The starting design was an 89-residue helical minibinder that laid its second and fourth helices against the target, an (S)-ureidoglycine aminohydrolase cupin domain-containing protein from Chaetothyriales.

Target: MPVQHASKIAQYKVPNLPEAGPNVFFGDVLGNKRLTGSYFLLEGPDPSTPPKYPYDESGVLVKGELSIEDETGQKVHLTAGDVFFISEGSTVTFSTPKFALAYKTSNRAHSKL

Starting design: SEEGRRAIFHFIDVMLRIAKKYMGKNKHAKYTYERLQDFREEIVENPELDNLHREIVEALENFAKNLIKAAQPTGEEVEEIEKALRAAQ

The predicted pose of the binder on its target:
Amino acid sequence: MPVQHASKIAQYKVPNLPEAGPNVFFGDVLGNKRLTGSYFLLEGPDPSTPPKYPYDESGVLVKGELSIEDETGQKVHLTAGDVFFISEGSTVTFSTPKFALAYKTSNRAHSKL
Amino acid sequence: SEEGRRAIFHFIDVMLRIAKKYMGKNKHAKYTYERLQDFREEIVENPELDNLHREIVEALENFAKNLIKAAQPTGEEVEEIEKALRAAQ
Repeated sequence: MPVQHASKIAQYKVPNLPEAGPNVFFGDVLGNKRLTGSYFLLEGPDPSTPPKYPYDESGVLVKGELSIEDETGQKVHLTAGDVFFISEGSTVTFSTPKFALAYKTSNRAHSKL
Repeated sequence: SEEGRRAIFHFIDVMLRIAKKYMGKNKHAKYTYERLQDFREEIVENPELDNLHREIVEALENFAKNLIKAAQPTGEEVEEIEKALRAAQ
């Protein structure tokens, strides 16, 4: 498909990622073999620390607020509309006092190829 | 359709009632309750979404799965949720 789309209802269909915990939700929405768009939802206050990033990732916060702390100890705080980038090889911890919903694009294959 | 819309709101309202019962003891039930309220308001405020009935039901199925997993409601409450789901489908 030359153009893919998903309605905003997709924000409410994000599946739980059980290996990350009951408070972490993540799912691919659209993309191809090279680039994938996903939604990420974190319920606070328990943080989420994924494995070291095997790809680059760009994202935007859609709702709520999100803190990202990297392996150097630098921390950024995001609200709706703010964007972020996480380089391949980075280790980061995501946290929120309440909840955070983000859309992310990553240079990896879509899980449903 | 108006019948389909009524079934959707009924399904949401059943899940809100059950989530509210458990939210004081279970933070994941609390977040499910709050997200369901957000979704309900999204549907109310955006009439163009009425054209996406199948997608709305899919989102509600996801909420139901998360609620049942998080709150572990009674078998009677699970059956009530599942009945509302069938009516909305």

Every structure and binding outcome here came from computation, not experiment.

The interface centred on a short target helix bearing K8, I9, Y12 and K13. Binder F39, L49, L52 and I56 gathered around target I9, while binder R35, F39, A59 and F63 surrounded target Y12. Binder glutamates paired with the neighbouring lysines, and binder H28 and Y31 reached target E43.

The first trial, F39V+F63M, replaced two phenylalanines lying against target Y12, of which F39 also touched target I9. The pair was predicted to be deleterious. Both new side chains still met Y12, but binder positions 39 and 52 lost I9, suggesting that valine was too small to complete this hydrophobic cluster.

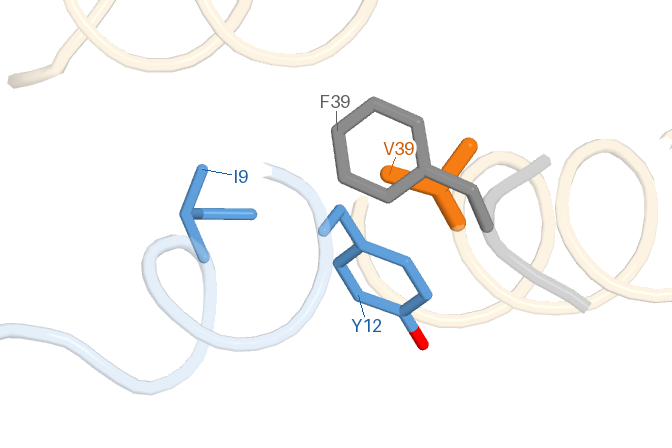
F39V beside target I9 and Y12, with the old side chain gray, the new one orange and target residues blue. Only one of the repeated predictions is pictured each time, with dashes for its possible hydrogen bonds; some don't hold up in repeat predictions, and the text doesn't count them.

E42L+F63I changed that same F63 and a helix 2 glutamate that bridged target K8 and K63 and hydrogen-bonded to Y12. Predicted to be beneficial, this design became the incumbent. L42 rested against target K8 and Y12, I63 only grazed Y12, and binder D38 gained a hydrogen bond to that tyrosine. Nonpolar cover may have outweighed exposed salt bridges, although neither substitution was tested alone.

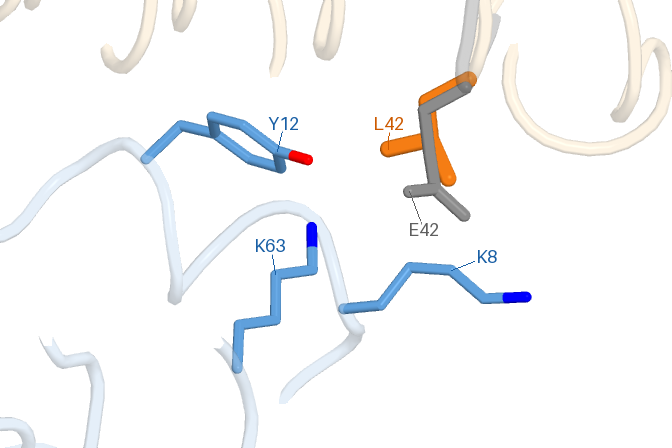
E42L among target K8, Y12 and K63.

L52V shortened a loop leucine that leaned on target I9. The substitution was predicted to be deleterious. Valine scarcely reached I9, so leucine's extra carbon probably helped bury it.

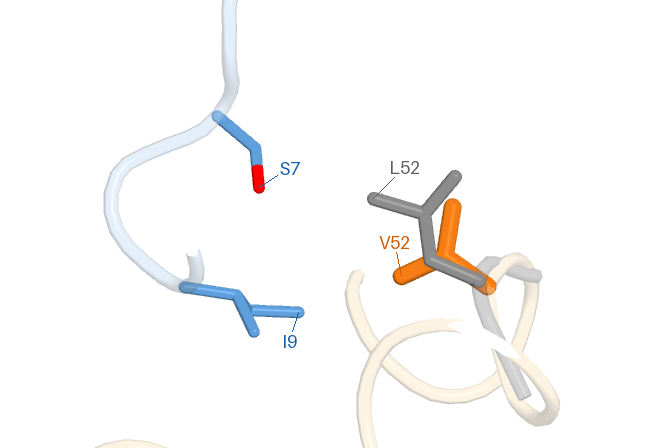
L52V near target S7 and I9.

L42E+A59V restored glutamate beside target K8 and Y12 and enlarged a helix 4 alanine tucked against target Y12 and K13. The prediction was strongly deleterious, and the binder could no longer be placed reliably. Since the starting design had docked with E42, crowding by the branched valine seemed the likelier cause.

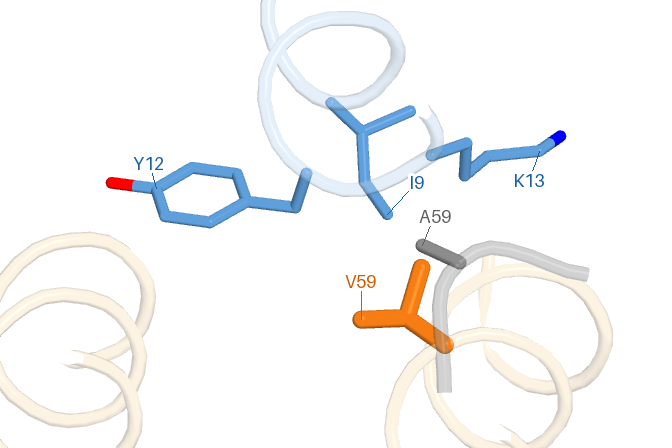
A59V facing target I9, Y12 and K13.

Next, I63W put tryptophan where isoleucine had only brushed target Y12. It was predicted to be strongly deleterious. W63 hydrogen-bonded to the Y12 backbone, but binder H28 and Y31 lost their hydrogen bonds to target E43 and G44. Accommodating the bulky indole may have disturbed helix 2.

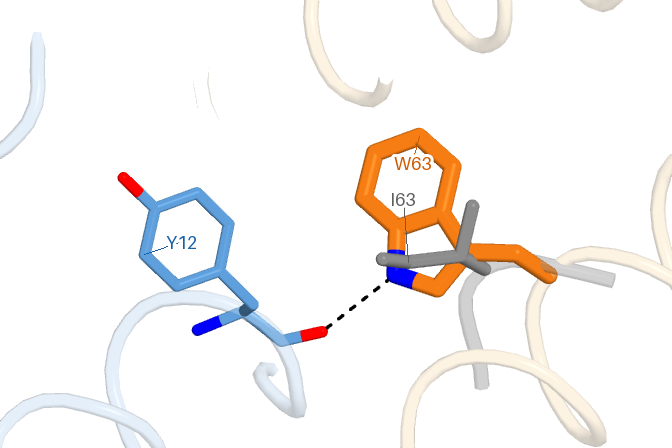
I63W next to target Y12.

L52V+N62D combined the shorter side chain at target I9 with replacement of a helix 4 asparagine that touched target K13 and hydrogen-bonded to the Y12 and V14 backbone. Together they were predicted to be strongly deleterious. V52 kept its contact this time, while D62 hardly met K13. As L52V alone had cost less, the further loss probably came from aspartate, which cannot donate hydrogen bonds to backbone carbonyls.

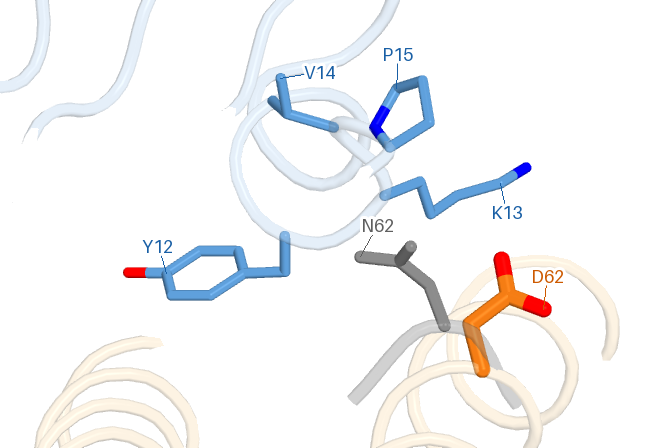
N62D along target Y12, K13, V14 and P15.

In D38F+N66V, the outgoing aspartate had bonded to target Y12 and K63, and the asparagine had lain against target F25. The predicted effect was strongly deleterious. F38 contacted target Y12 and F99 without replacing the hydrogen bond or salt bridge, and V66 largely lost F25. Either loss could have mattered.

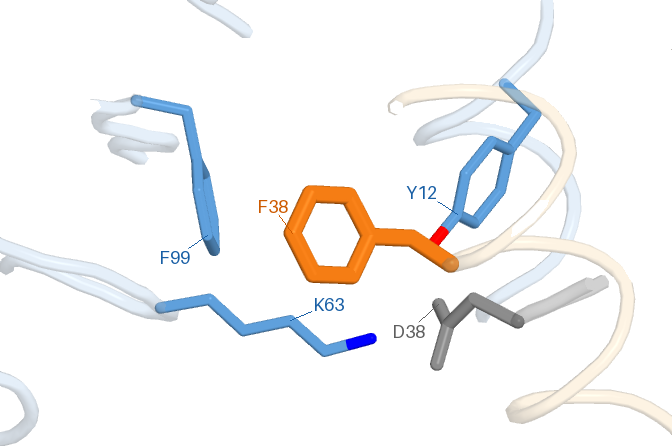
D38F with target Y12, K63 and F99.

E55S+E58S trimmed two helix 4 glutamates, the first touching target S7 and I9, the second paired with target K13. This was predicted to be strongly deleterious. S55 retained I9 and hydrogen-bonded to K13, but the S7 bond and the salt bridge disappeared. Serine presumably lacked the reach and charge this patch favored.

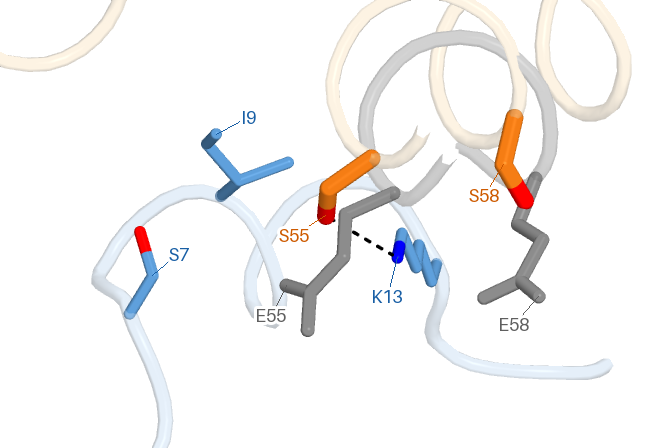
E55S and E58S opposite target S7, I9 and K13.

E34R+D38R reversed two charges on helix 2, where E34 had skimmed target K98 and D38 had engaged target Y12 and K63. The combination was predicted to be beneficial and was carried forward. Both arginines formed salt bridges with target E43, and R38 also lay against target Y12 and F99. The binder shifted, bringing its Y31 onto target P22 and N23 while its H28 gave up the bond to E43. Charge complementarity plausibly drove the gain, though each arginine's share was unresolved.

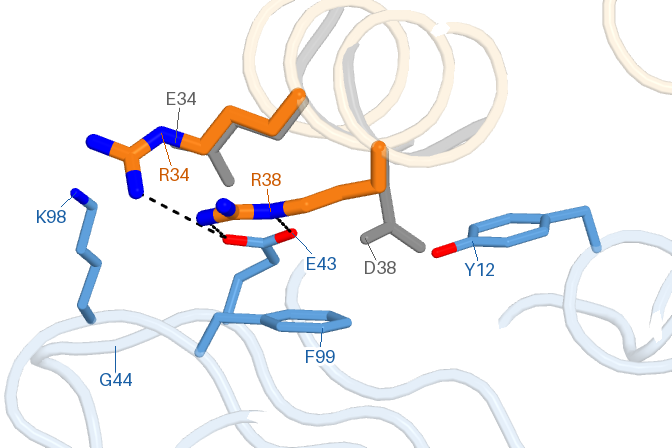
E34R and D38R near target Y12, E43, K98 and F99, with the old binder laid onto the new pose.

E55Y+A59N altered the glutamate now contacting target S7, I9 and K13, and the alanine lightly touching target I9, Y12 and K13. A strongly deleterious prediction followed, with no dependable docking. Lost charge could have contributed, and enlarging position 59 again suggested crowding.

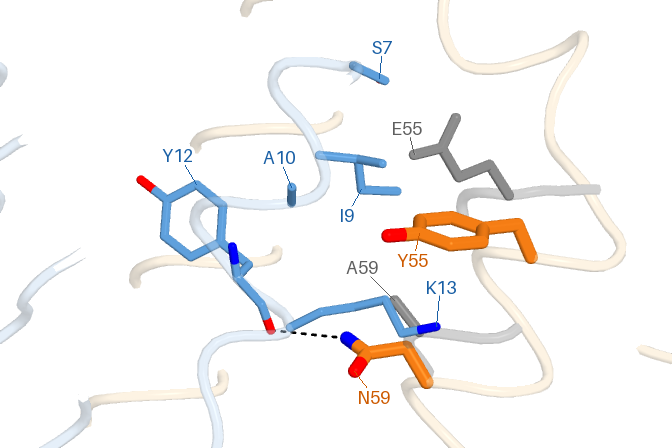
E55Y and A59N across from target S7, I9, Y12 and K13.

R35E+E41I removed an arginine that covered target Y12 and F25 and bonded to the Y12 and V14 backbone, along with a glutamate paired with target K63. It was predicted to be strongly deleterious, leaving the binder's position uncertain. Glutamate cannot donate arginine's hydrogen bonds, a plausible explanation that did not exclude a cost from I41.

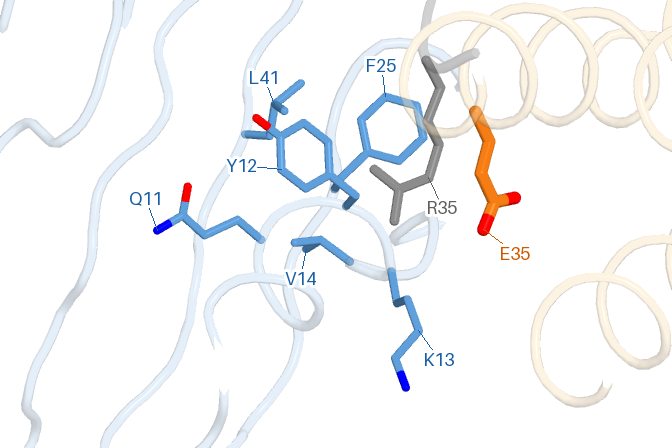
R35E amid target Q11, Y12, V14 and F25.

R38I+E45L exchanged two helix 2 residues, R38 at target Y12, F99 and E43, and E45 at target K63. These substitutions were predicted to be strongly deleterious. No trustworthy complex emerged, perhaps because aliphatic side chains could preserve neither salt bridge.

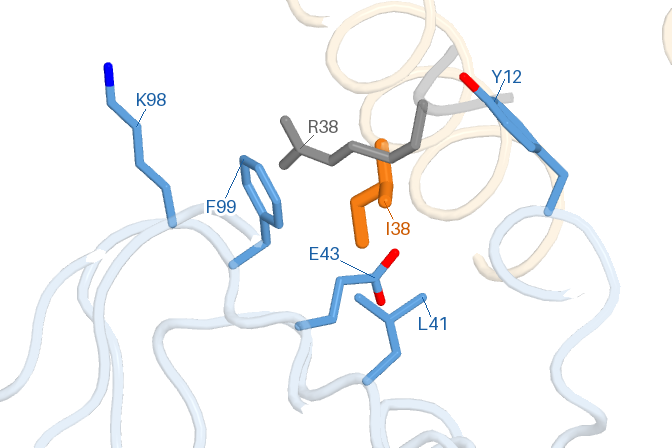
R38I beside target Y12, E43 and F99.

R38I+E41Q took the same arginine from target E43 and neutralized E41, another partner of target K63. Again the prediction was strongly deleterious, without a reliable arrangement. The shared R38I was the natural suspect, although it was never isolated.

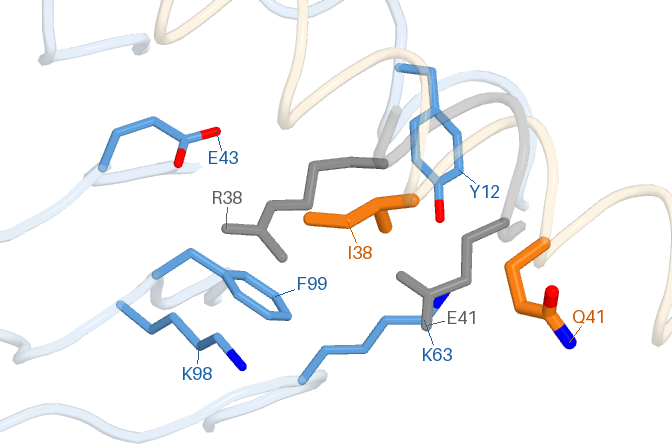
R38I and E41Q with target Y12, E43, K63 and F99.

Y31F+F39L modified a tyrosine lying across target P22, N23, F25 and E43, and the phenylalanine spanning target I9 and Y12. The result was predicted to be neutral, so the incumbent stayed. F31 kept the same neighbours, suggesting a dispensable hydroxyl. L39 lost I9, as valine had, and the contacts did not explain why this was tolerated here.

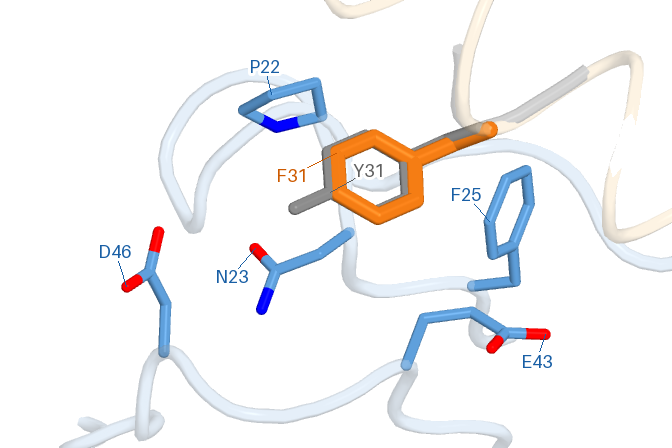
Y31F near target P22, N23, F25 and E43.

E41D shortened a helix 2 glutamate that formed a salt bridge with target K63. This substitution was predicted to be beneficial and joined the incumbent. D41 made no persistent target contact, while binder R35 gained a hydrogen bond to the target Q11 backbone. Releasing the bridge may have let the helix settle, but the contacts offered no direct explanation.

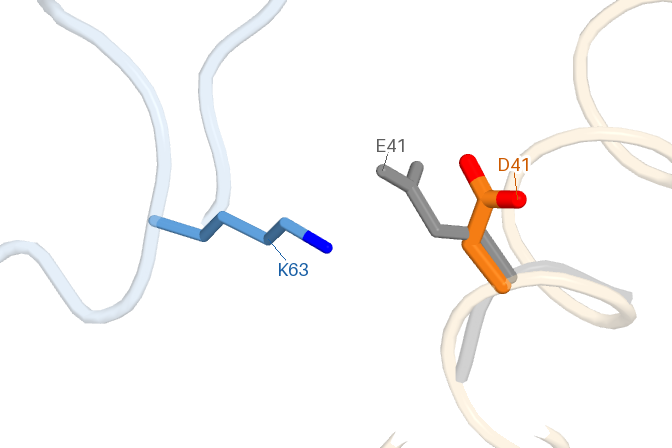
E41D and target K63.

L49T+E55S changed a helix 3 leucine against target K8 and I9, and the glutamate at target S7, I9 and K13. The pair was predicted to be deleterious. T49 kept both neighbours, whereas S55 held only a hydrogen bond to K13. The lost glutamate contacts probably mattered, though threonine may also have covered I9 less well.

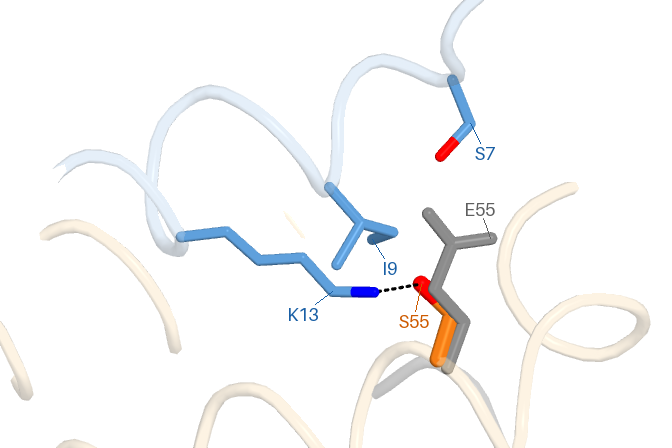
E55S by target S7, I9 and K13.

The best design overall carried E34R+D38R+E41D+E42L+F63I and was predicted to be far better than the start, with a confidently modelled interface.

Final design: SEEGRRAIFHFIDVMLRIAKKYMGKNKHAKYTYRRLQRFRDLIVENPELDNLHREIVEALENIAKNLIKAAQPTGEEVEEIEKALRAAQ

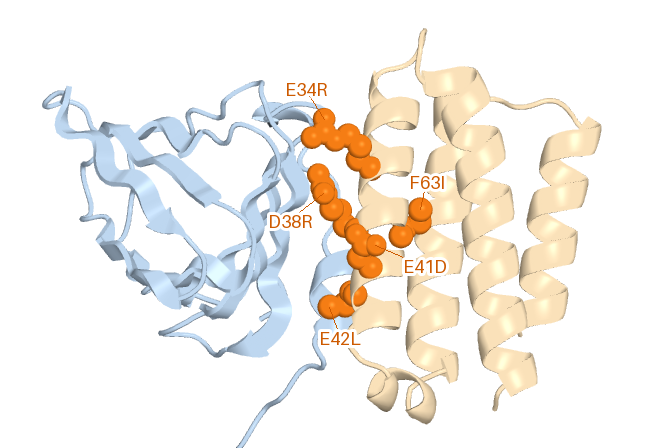
The final complex, with the target pale blue, the binder pale orange and side chains differing from the start as orange spheres.

Taken together, the predictions favored a binder that enclosed target I9 and Y12 with nonpolar side chains, here F39, L42, L49, L52 and I56. Around that core, they favored binder arginines at 34 and 38 facing target E43, hydrogen-bond donors such as binder R35 and, in the earlier pose, N62 for the exposed target backbone, and binder glutamates at 45 and 55 facing target K63 and K13. Binder position 31 suited an aromatic ring, and 41 did better as aspartate despite losing a salt bridge. The clearest things to avoid on the binder were tryptophan at 63 and valine at 52. Paired substitutions also argued against enlarging A59, making 38 hydrophobic, placing acids at 35 or 62, and giving up E55.